# Fitting an antibody around the tail of a Trm112 family protein

The most distinctive residue of this site was a glycine at the very end of the target sequence, held between the antibody's variable domains. It followed a short, acidic helical segment and lay near loops bearing tyrosine, aspartate and arginine. The target was a Trm112 family protein from Gammaproteobacteria, possibly one domain of it, and the binder was an antibody Fv.

Target sequence: MGLFDFLLSDDARKDAVAVEIDLEAGVLERCDVCRAVFDRGHDDRLPAADALAHELFDRNDPRVALFRGDRDELLRRLRSAREPIPYNCICEDAG

Starting antibody: VH: QVQLQQSGAELSKPGASVKMSCKASGYTFTGYKMHWIKQRPGQGLEWIGYILPGYGYTEYNQNFKDKATLTADKSSSTAYMELSSLTSEDSAVYYCARLGRPNTYWGQGTTLTVSS VL: DIQLTQSPSSLAVSAGDNVTMSCKSSQSLFHDSLKKNLLAWYQQKPGQSPKLLIYWASTRYSGVPDRFTGSGSGTDFTLTISRVQVEDLAIYYCHQSGNTRTFGGGTKLEIK

Modelled complex:
Amino acid sequence: MGLFDFLLSDDARKDAVAVEIDLEAGVLERCDVCRAVFDRGHDDRLPAADALAHELFDRNDPRVALFRGDRDELLRRLRSAREPIPYNCICEDAG
Amino acid sequence: QVQLQQSGAELSKPGASVKMSCKASGYTFTGYKMHWIKQRPGQGLEWIGYILPGYGYTEYNQNFKDKATLTADKSSSTAYMELSSLTSEDSAVYYCARLGRPNTYWGQGTTLTVSS
Amino acid sequence: DIQLTQSPSSLAVSAGDNVTMSCKSSQSLFHDSLKKNLLAWYQQKPGQSPKLLIYWASTRYSGVPDRFTGSGSGTDFTLTISRVQVEDLAIYYCHQSGNTRTFGGGTKLEIK
Repeated sequence: MGLFDFLLSDDARKDAVAVEIDLEAGVLERCDVCRAVFDRGHDDRLPAADALAHELFDRNDPRVALFRGDRDELLRRLRSAREPIPYNCICEDAG
Repeated sequence: QVQLQQSGAELSKPGASVKMSCKASGYTFTGYKMHWIKQRPGQGLEWIGYILPGYGYTEYNQNFKDKATLTADKSSSTAYMELSSLTSEDSAVYYCARLGRPNTYWGQGTTLTVSS
Repeated sequence: DIQLTQSPSSLAVSAGDNVTMSCKSSQSLFHDSLKKNLLAWYQQKPGQSPKLLIYWASTRYSGVPDRFTGSGSGTDFTLTISRVQVEDLAIYYCHQSGNTRTFGGGTKLEIK
């Protein structure tokens, strides 16, 4: 494991947790064909994502252990981890 | 039942602008690209661009960047296309469409006639 | 930009004939991660909006009869209509979505 993998791995792992929560809450979607994650602009689901994040911290879920109790960092990443995510999967460009 | 209902025929003069509409129903308007396609009488299809209504993001065919402006009103689930500086070359049927899989939907078309 | 060239520009056949038309792309339409060609075929009957027939080069859209067959890959694609029927009178367009969106010039099918 290279040094850069170690350093990037923490940021990437934190973003992966945020994306997982956004998927569970319905902020993000996953294509049932190509499995790509995409963002349809469900900002109205962000309160549900925030609530799920707080619940995970409250029960000491292993998925949020990397944040060391920093709820504000996770809530920020629920928004910022969306930035590189495309607006649709390539399957929607098929026709 | 998904429907794309386009506004009625337009008669315009050279140099003017026109704004036509496409009202969507039966699906989440903000979550899908709305494409616009031009078809001149007796000729083929030409892609103009799309808007992603939830974000207001647009992408245009290079040939239409100075001709067309795509907008959307989320509250009415309506997409709009404005064509500026009209010439006789803009006389065409214009379609709105939700393209791709699993389902594709086309509006009925809006006929624009530009005459002096 | 990706250009699509269709041939022939028109043809006239008798009902019951088999027909084949071509679409050639200036660049490969193969999408590596999907393992699909981003090439579609549309049918436009007189006075109607275009209708999708085939996507991913060879996958029939819902409700399309199996006498419509798409084939090819990369840059060379073919639409075949077996046992042509009178209602198949239309212009057929190929369409790519790999980089922006481009339509071919169309092939007009007439029934004698």

All structures and changes in binding described here were computed, and none has been checked by experiment. Numbering runs sequentially along each chain and follows no antibody scheme.

At the start, the light chain surrounded target Ile90, Cys91, Ala94 and the terminal Gly95. Heavy-chain Lys33 and light-chain Arg101 formed salt bridges with target Asp93, while the heavy-chain loops CDR-H1 and CDR-H2 reached target Asp39, Arg40 and Tyr87. Each round was built on the running best and compared with it.

## Round 1: leucine in place of heavy-chain Tyr57

With leucine at this CDR-H2 position, predicted affinity rose. The tyrosine had made no steady contact, whereas the leucine packed against target Tyr87, which heavy-chain Leu52 and Tyr55 already touched. A compact, branched side chain probably fitted better against that ring. The mutation was carried forward.

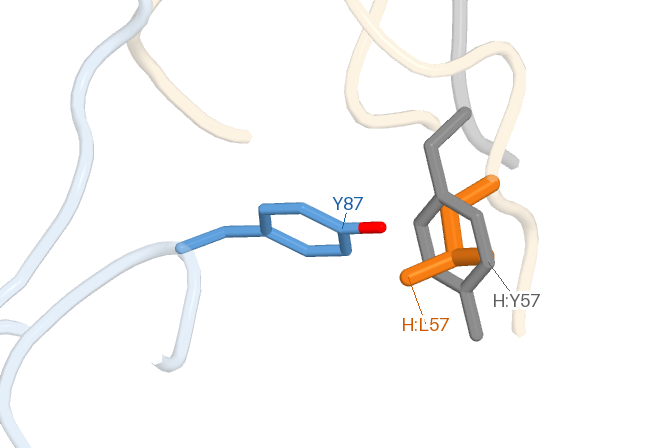
Leucine (orange) in place of heavy-chain Tyr57 (gray), with target Tyr87 (blue). The close-ups each come from a single predicted structure, whose polar contacts are dashed; the description keeps to bonds found in a majority of the models.

## Round 2: asparagine in place of heavy-chain Gly100

Asparagine in this part of CDR-H3 was predicted to be deleterious and was not kept. The glycine had formed a backbone-to-backbone hydrogen bond with target Ala94, and the variant could not be placed reliably on the target. Having no side chain, glycine may have allowed a close approach or a loop shape that asparagine hindered.

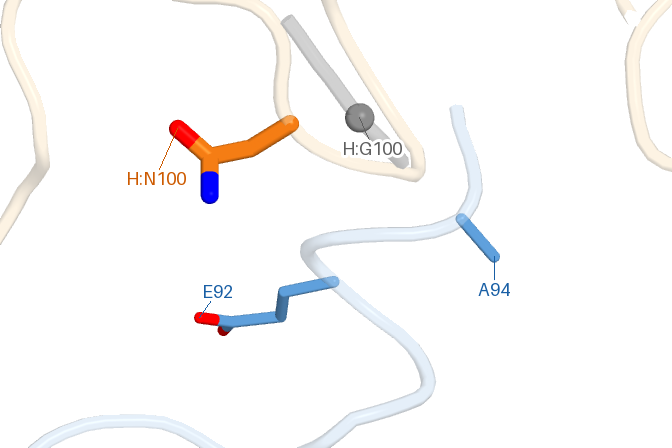
Asparagine in place of heavy-chain Gly100, with target Glu92 and Ala94.

## Round 3: lysine in place of heavy-chain Leu52, tyrosine in place of heavy-chain Gly100, lysine in place of light-chain Arg101

Together these mutations sharply reduced predicted binding, and they were discarded. Leu52 had rested on target Tyr87, Gly100 had bonded to Ala94, and light-chain Arg101 had hydrogen-bonded to the backbone of Asp93 and Gly95. No dependable complex emerged. Crowding by the tyrosine would fit the previous round, but either lysine could also have contributed.

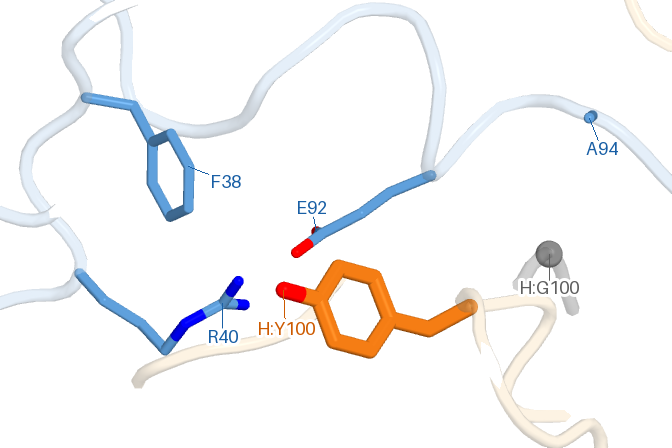
Tyrosine in place of heavy-chain Gly100, overlaid on the earlier pose, with target Phe38, Arg40, Glu92 and Ala94.

## Round 4: arginine in place of heavy-chain Tyr55

This arginine in CDR-H2 was predicted to be advantageous. Like the tyrosine, it packed on target Tyr87 and hydrogen-bonded to the backbone of Asp39, but it added a salt bridge to the Asp39 side chain. Its long stem and flat, charged tip apparently suited an aromatic ring with an acid nearby. Elsewhere, heavy-chain Arg101 gained backbone hydrogen bonds with target Glu92 and Ala94. The variant became the running best.

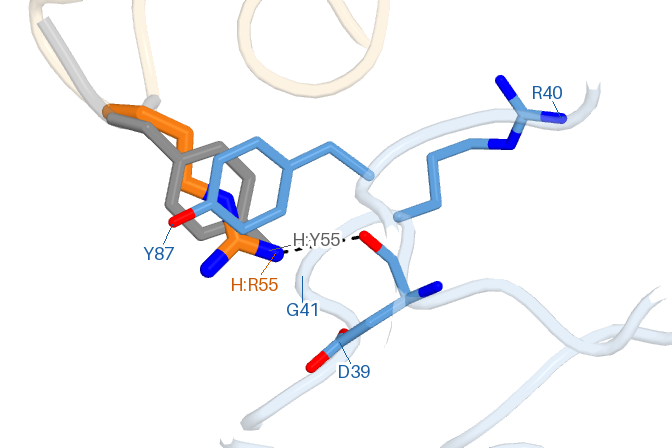
Arginine in place of heavy-chain Tyr55, with target Asp39, Arg40, Gly41 and Tyr87.

## Round 5: aspartate in place of heavy-chain Gly31, lysine in place of heavy-chain Arg101, aspartate in place of light-chain Tyr55

By the model, this variant was far less likely to bind, and its position on the target was uncertain. Gly31 had bonded through its backbone to target Arg40, heavy-chain Arg101 had lain against Cys91 while bonding to Glu92 and Ala94, and the framework Tyr55 had covered Ala94. Added negative charge may have suited this acidic site poorly, though no mutation was isolated. All were dropped.

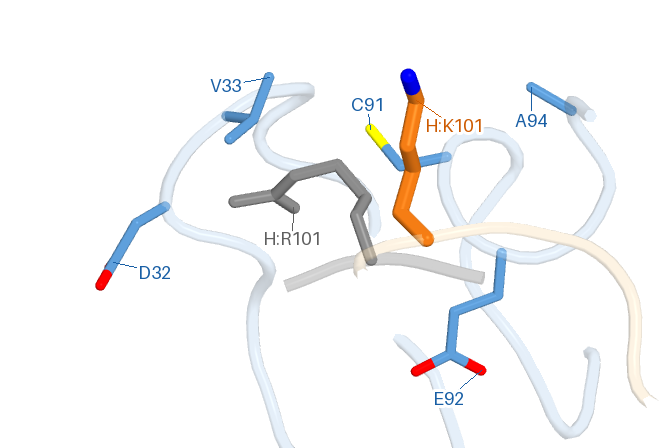
Lysine in place of heavy-chain Arg101, with target Asp32, Val33, Cys91, Glu92 and Ala94.

## Round 6: glutamine in place of heavy-chain Gly100

Predicted affinity fell steeply with glutamine, so the glycine stayed. As with asparagine, no trustworthy pose was found in which to look for the backbone bond to target Ala94. Both amides can form hydrogen bonds, which suggested that the obstacle was space or backbone geometry.

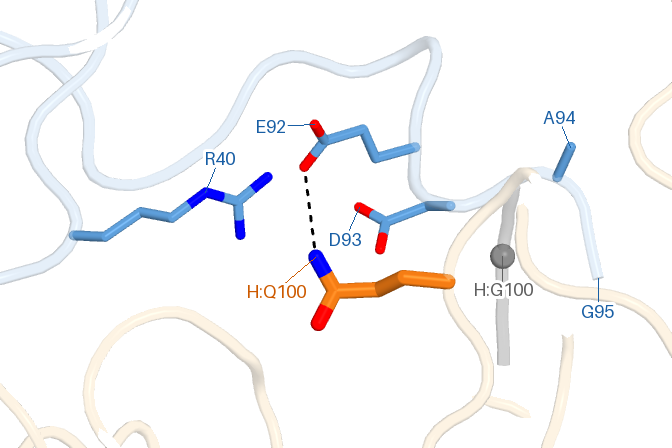
Glutamine in place of heavy-chain Gly100, with target Arg40 and Glu92 through Gly95.

## Round 7: glutamate in place of heavy-chain Leu57

Glutamate here was predicted to be strongly damaging, and leucine was retained. The new side chain only grazed target Tyr87, on which leucine had packed. Heavy-chain Arg55 and Arg101 lost their hydrogen bonds to the backbone of target Asp39 and Ala94, respectively, although light-chain Arg101 gained a salt bridge with Asp93. A carboxylate probably made a poor partner for the ring and may have unsettled the neighboring Arg55.

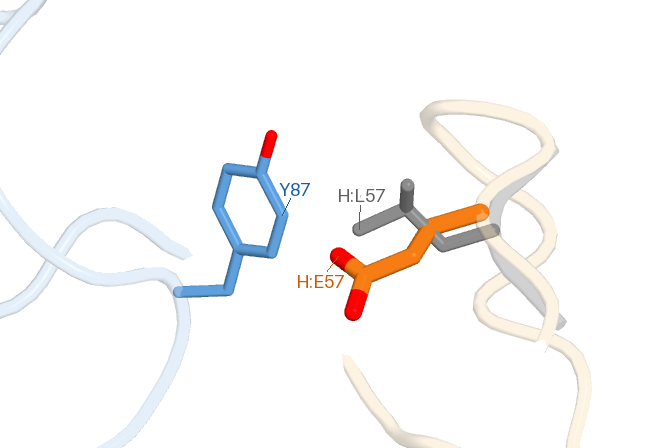
Glutamate in place of heavy-chain Leu57, with target Tyr87.

## Round 8: asparagine in place of heavy-chain Thr28, leucine in place of light-chain Phe30, isoleucine in place of light-chain Leu34

Predicted binding was improved by this combination, which became the running best. In CDR-L1, Ile34 kept the leucine's packing on target Ile90 and Cys91 and also reached Cys34, while position 30 had no steady contact before or after. In CDR-H1, Asn28 brushed target Arg40 and His42, where threonine had made no lasting contact, and the unchanged Tyr32 gained packing on Glu92. Fuller coverage of the nonpolar patch was a plausible cause, but the credit could not be divided among the mutations.

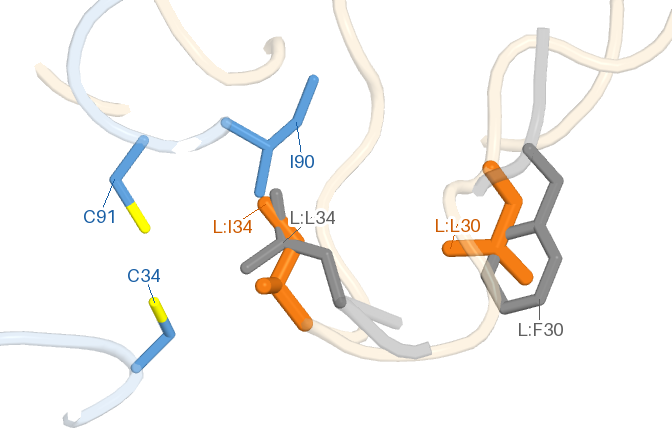
Isoleucine and leucine in place of light-chain Leu34 and Phe30, respectively, with target Cys34, Ile90 and Cys91.

## Round 9: valine in place of heavy-chain Tyr32

Valine at this CDR-H1 position was predicted to be highly deleterious and was rejected. The tyrosine had packed against both target Arg40 and Glu92, and without it the model settled on no convincing arrangement. Valine was probably too short to span the gap between that loop and the helix.

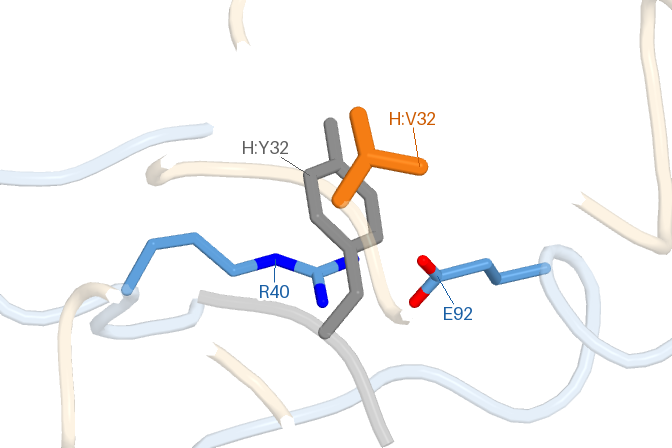
Valine in place of heavy-chain Tyr32, with target Arg40 and Glu92.

## Round 10: arginine in place of heavy-chain Asn28, arginine in place of heavy-chain Lys33, tyrosine in place of light-chain Ala40

These mutations caused a large drop in predicted affinity and were set aside. Asn28 had only skimmed target Arg40 and His42, but Lys33 had paired with Asp93, and Ala40 had sat directly against Gly95. The variant had no reliable pose. Tyrosine may have filled the space needed by the target's terminus, although the arginines could not be ruled out.

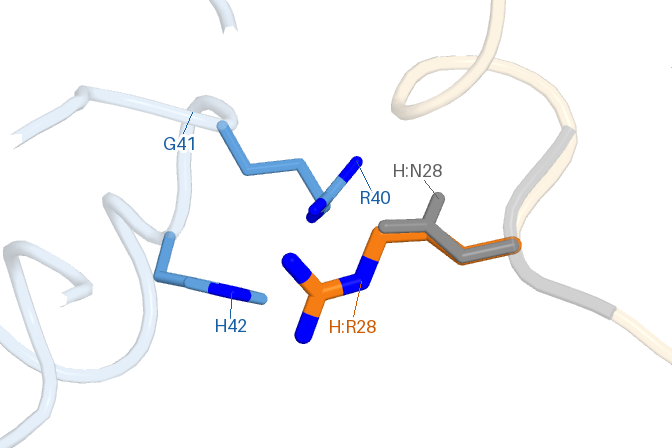
Arginine in place of heavy-chain Asn28, overlaid on the earlier pose, with target Arg40, Gly41 and His42.

## Round 11: arginine in place of light-chain Ser97

With arginine in this CDR-L3 position, predicted binding was reduced. It preserved the serine's hydrogen bond to the backbone of target Asp93, added a salt bridge to that residue, and packed on it and Ile90. Light-chain His95 also gained a bond to target Gly95. However, heavy-chain Gly100 and Arg101 lost their backbone bonds to Ala94, and light-chain Ala40 lost its packing on Gly95. The bulkier residue seemed to have shifted the tail, and serine was kept.

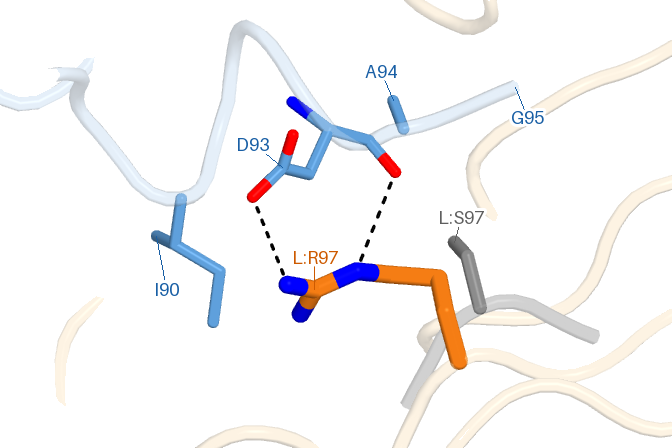
Arginine in place of light-chain Ser97, with target Ile90, Asp93, Ala94 and Gly95.

## Round 12: arginine in place of heavy-chain Gly31

This CDR-H1 arginine made the antibody much less likely to bind, by the model, and was not adopted. It retained the glycine's backbone bond to target Arg40, packed on Arg40, Gly41 and Tyr87, and formed a salt bridge and hydrogen bond with Asp39. Yet heavy-chain Arg55 lost those same interactions with Asp39, and Tyr32 lost its packing on Glu92. The newcomer also lay near the like charge of target Arg82. Competition for Asp39 and repulsion probably outweighed the gains.

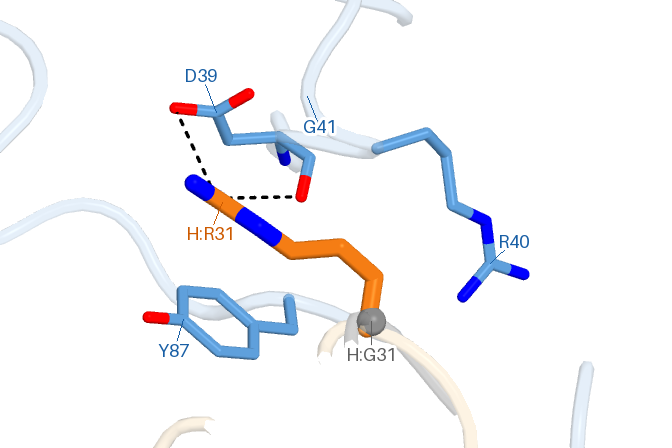
Arginine in place of heavy-chain Gly31, with the earlier binder overlaid on the new pose and target Asp39, Arg40, Gly41 and Tyr87.

## Round 13: asparagine in place of heavy-chain Arg101

Predicted affinity fell sharply with this CDR-H3 asparagine, so arginine remained. In the running best, the arginine formed a salt bridge with target Asp32, packed on Cys91 and made backbone bonds with Glu92 and Ala94. The variant's placement was unresolved. Short, neutral asparagine presumably lacked the reach and charge to take over that role.

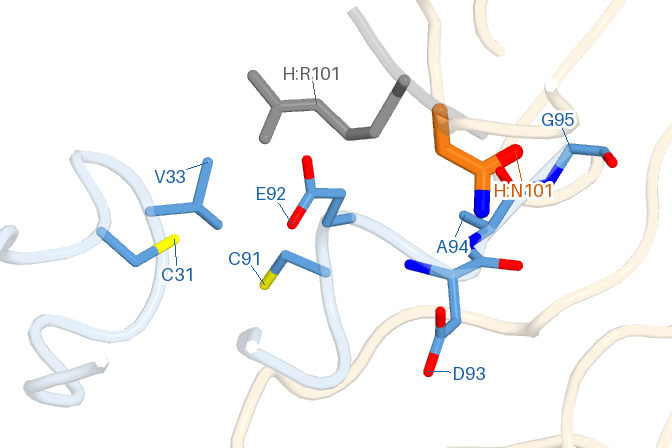
Asparagine in place of heavy-chain Arg101, overlaid on the earlier pose, with target Cys31, Val33 and Cys91 through Gly95.

## Round 14: phenylalanine in place of heavy-chain Tyr32, methionine in place of heavy-chain Leu99, isoleucine in place of heavy-chain Gly100

The combination was predicted to be severely damaging and was discarded, having produced no credible complex. Tyr32 had bridged target Arg40 and Glu92, Leu99 had lightly touched Glu92, Ala94 and Gly95, and Gly100 had bonded to Ala94. Earlier rounds made the loss of glycine a likely cause, leaving the two conservative mutations unjudged.

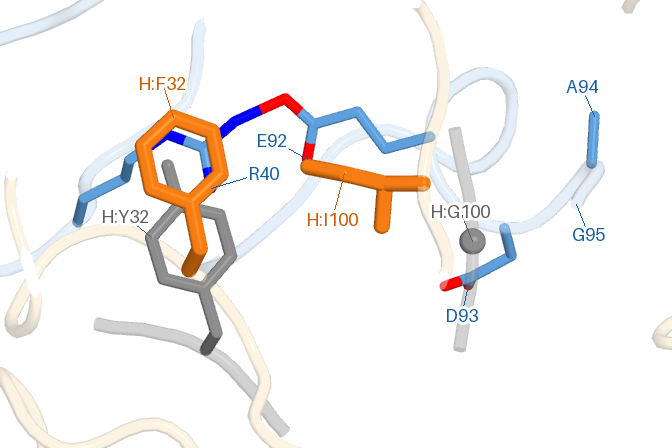
Isoleucine and phenylalanine in place of heavy-chain Gly100 and Tyr32, respectively, with target Arg40 and Glu92 through Gly95.

## Round 15: isoleucine in place of heavy-chain Tyr32, serine in place of heavy-chain Arg101, phenylalanine in place of light-chain His95

Predicted binding was greatly reduced, and none of these mutations was kept. They removed the ring between target Arg40 and Glu92, the arginine paired with Asp32, and a histidine that just reached Gly95. The model could not position the variant with confidence. Both heavy-chain sites had already responded badly to smaller residues, so the phenylalanine's own effect remained unknown.

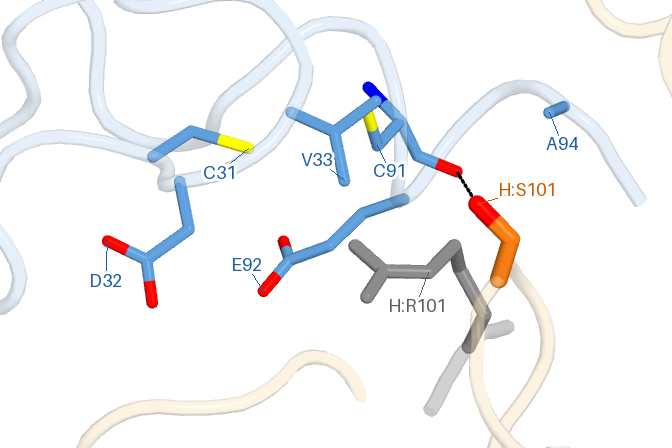
Serine in place of heavy-chain Arg101, with target Cys31, Asp32, Val33, Cys91, Glu92 and Ala94.

## Round 16: lysine in place of heavy-chain Leu99

Lysine at this CDR-H3 position was predicted to be strongly deleterious, and leucine stayed. The leucine had made only slight contact with the tail, whereas lysine hydrogen-bonded to the backbone of target Gly95. Light-chain Arg101 gained a salt bridge with Asp93, but heavy-chain Gly100 and Arg101 lost their backbone bonds to Ala94, and the latter its bond to Glu92. As in round 11, a new positive side chain appeared to disturb the backbone pairing.

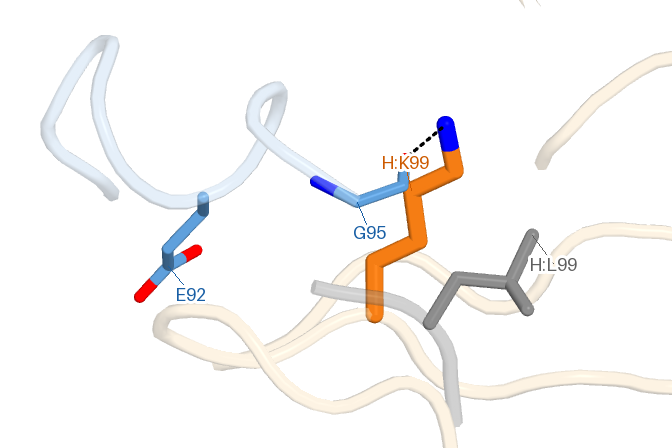
Lysine in place of heavy-chain Leu99, with target Glu92 and Gly95.

## The resulting antibody

The best design overall came from round 8 and carried heavy-chain Asn28, Arg55 and Leu57 with light-chain Leu30 and Ile34. Its predicted binding was greatly improved over the start, although the modeled interface was only moderately confident.

Final antibody: VH: QVQLQQSGAELSKPGASVKMSCKASGYNFTGYKMHWIKQRPGQGLEWIGYILPGRGLTEYNQNFKDKATLTADKSSSTAYMELSSLTSEDSAVYYCARLGRPNTYWGQGTTLTVSS VL: DIQLTQSPSSLAVSAGDNVTMSCKSSQSLLHDSIKKNLLAWYQQKPGQSPKLLIYWASTRYSGVPDRFTGSGSGTDFTLTISRVQVEDLAIYYCHQSGNTRTFGGGTKLEIK

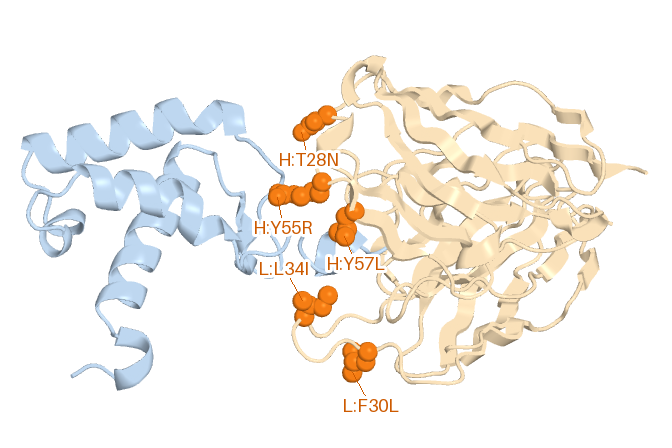
The whole final complex, with the target in pale blue, the antibody in pale orange and the changed side chains as orange spheres.

## What the predictions favored at this site

The predictions favored close backbone pairing with the target's tail, made by glycine at heavy-chain 100 and by arginine at heavy-chain 101, which also reached target Asp32. Heavy-chain Lys33 and light-chain Ser97 held target Asp93, while light-chain Ala40, Tyr42, Leu52 and Arg101 enclosed Gly95, though of these only Ser97 was tested alone.

Around that core, the preferred side chains were leucine at heavy-chain 57 against target Tyr87, arginine at heavy-chain 55 for Asp39, and tyrosine at heavy-chain 32 between Arg40 and Glu92. Light-chain His31, Ile34, Leu38 and Trp56 covered the patch around target Ile90 and Cys91.

The predictions argued against a side chain at heavy-chain 100, shorter residues at heavy-chain 32 and 101, and an acid at heavy-chain 57. Despite the site's acidity, they also disfavored added positive charge at heavy-chain 31 and 99 or light-chain 97, where new contacts came at the expense of established ones.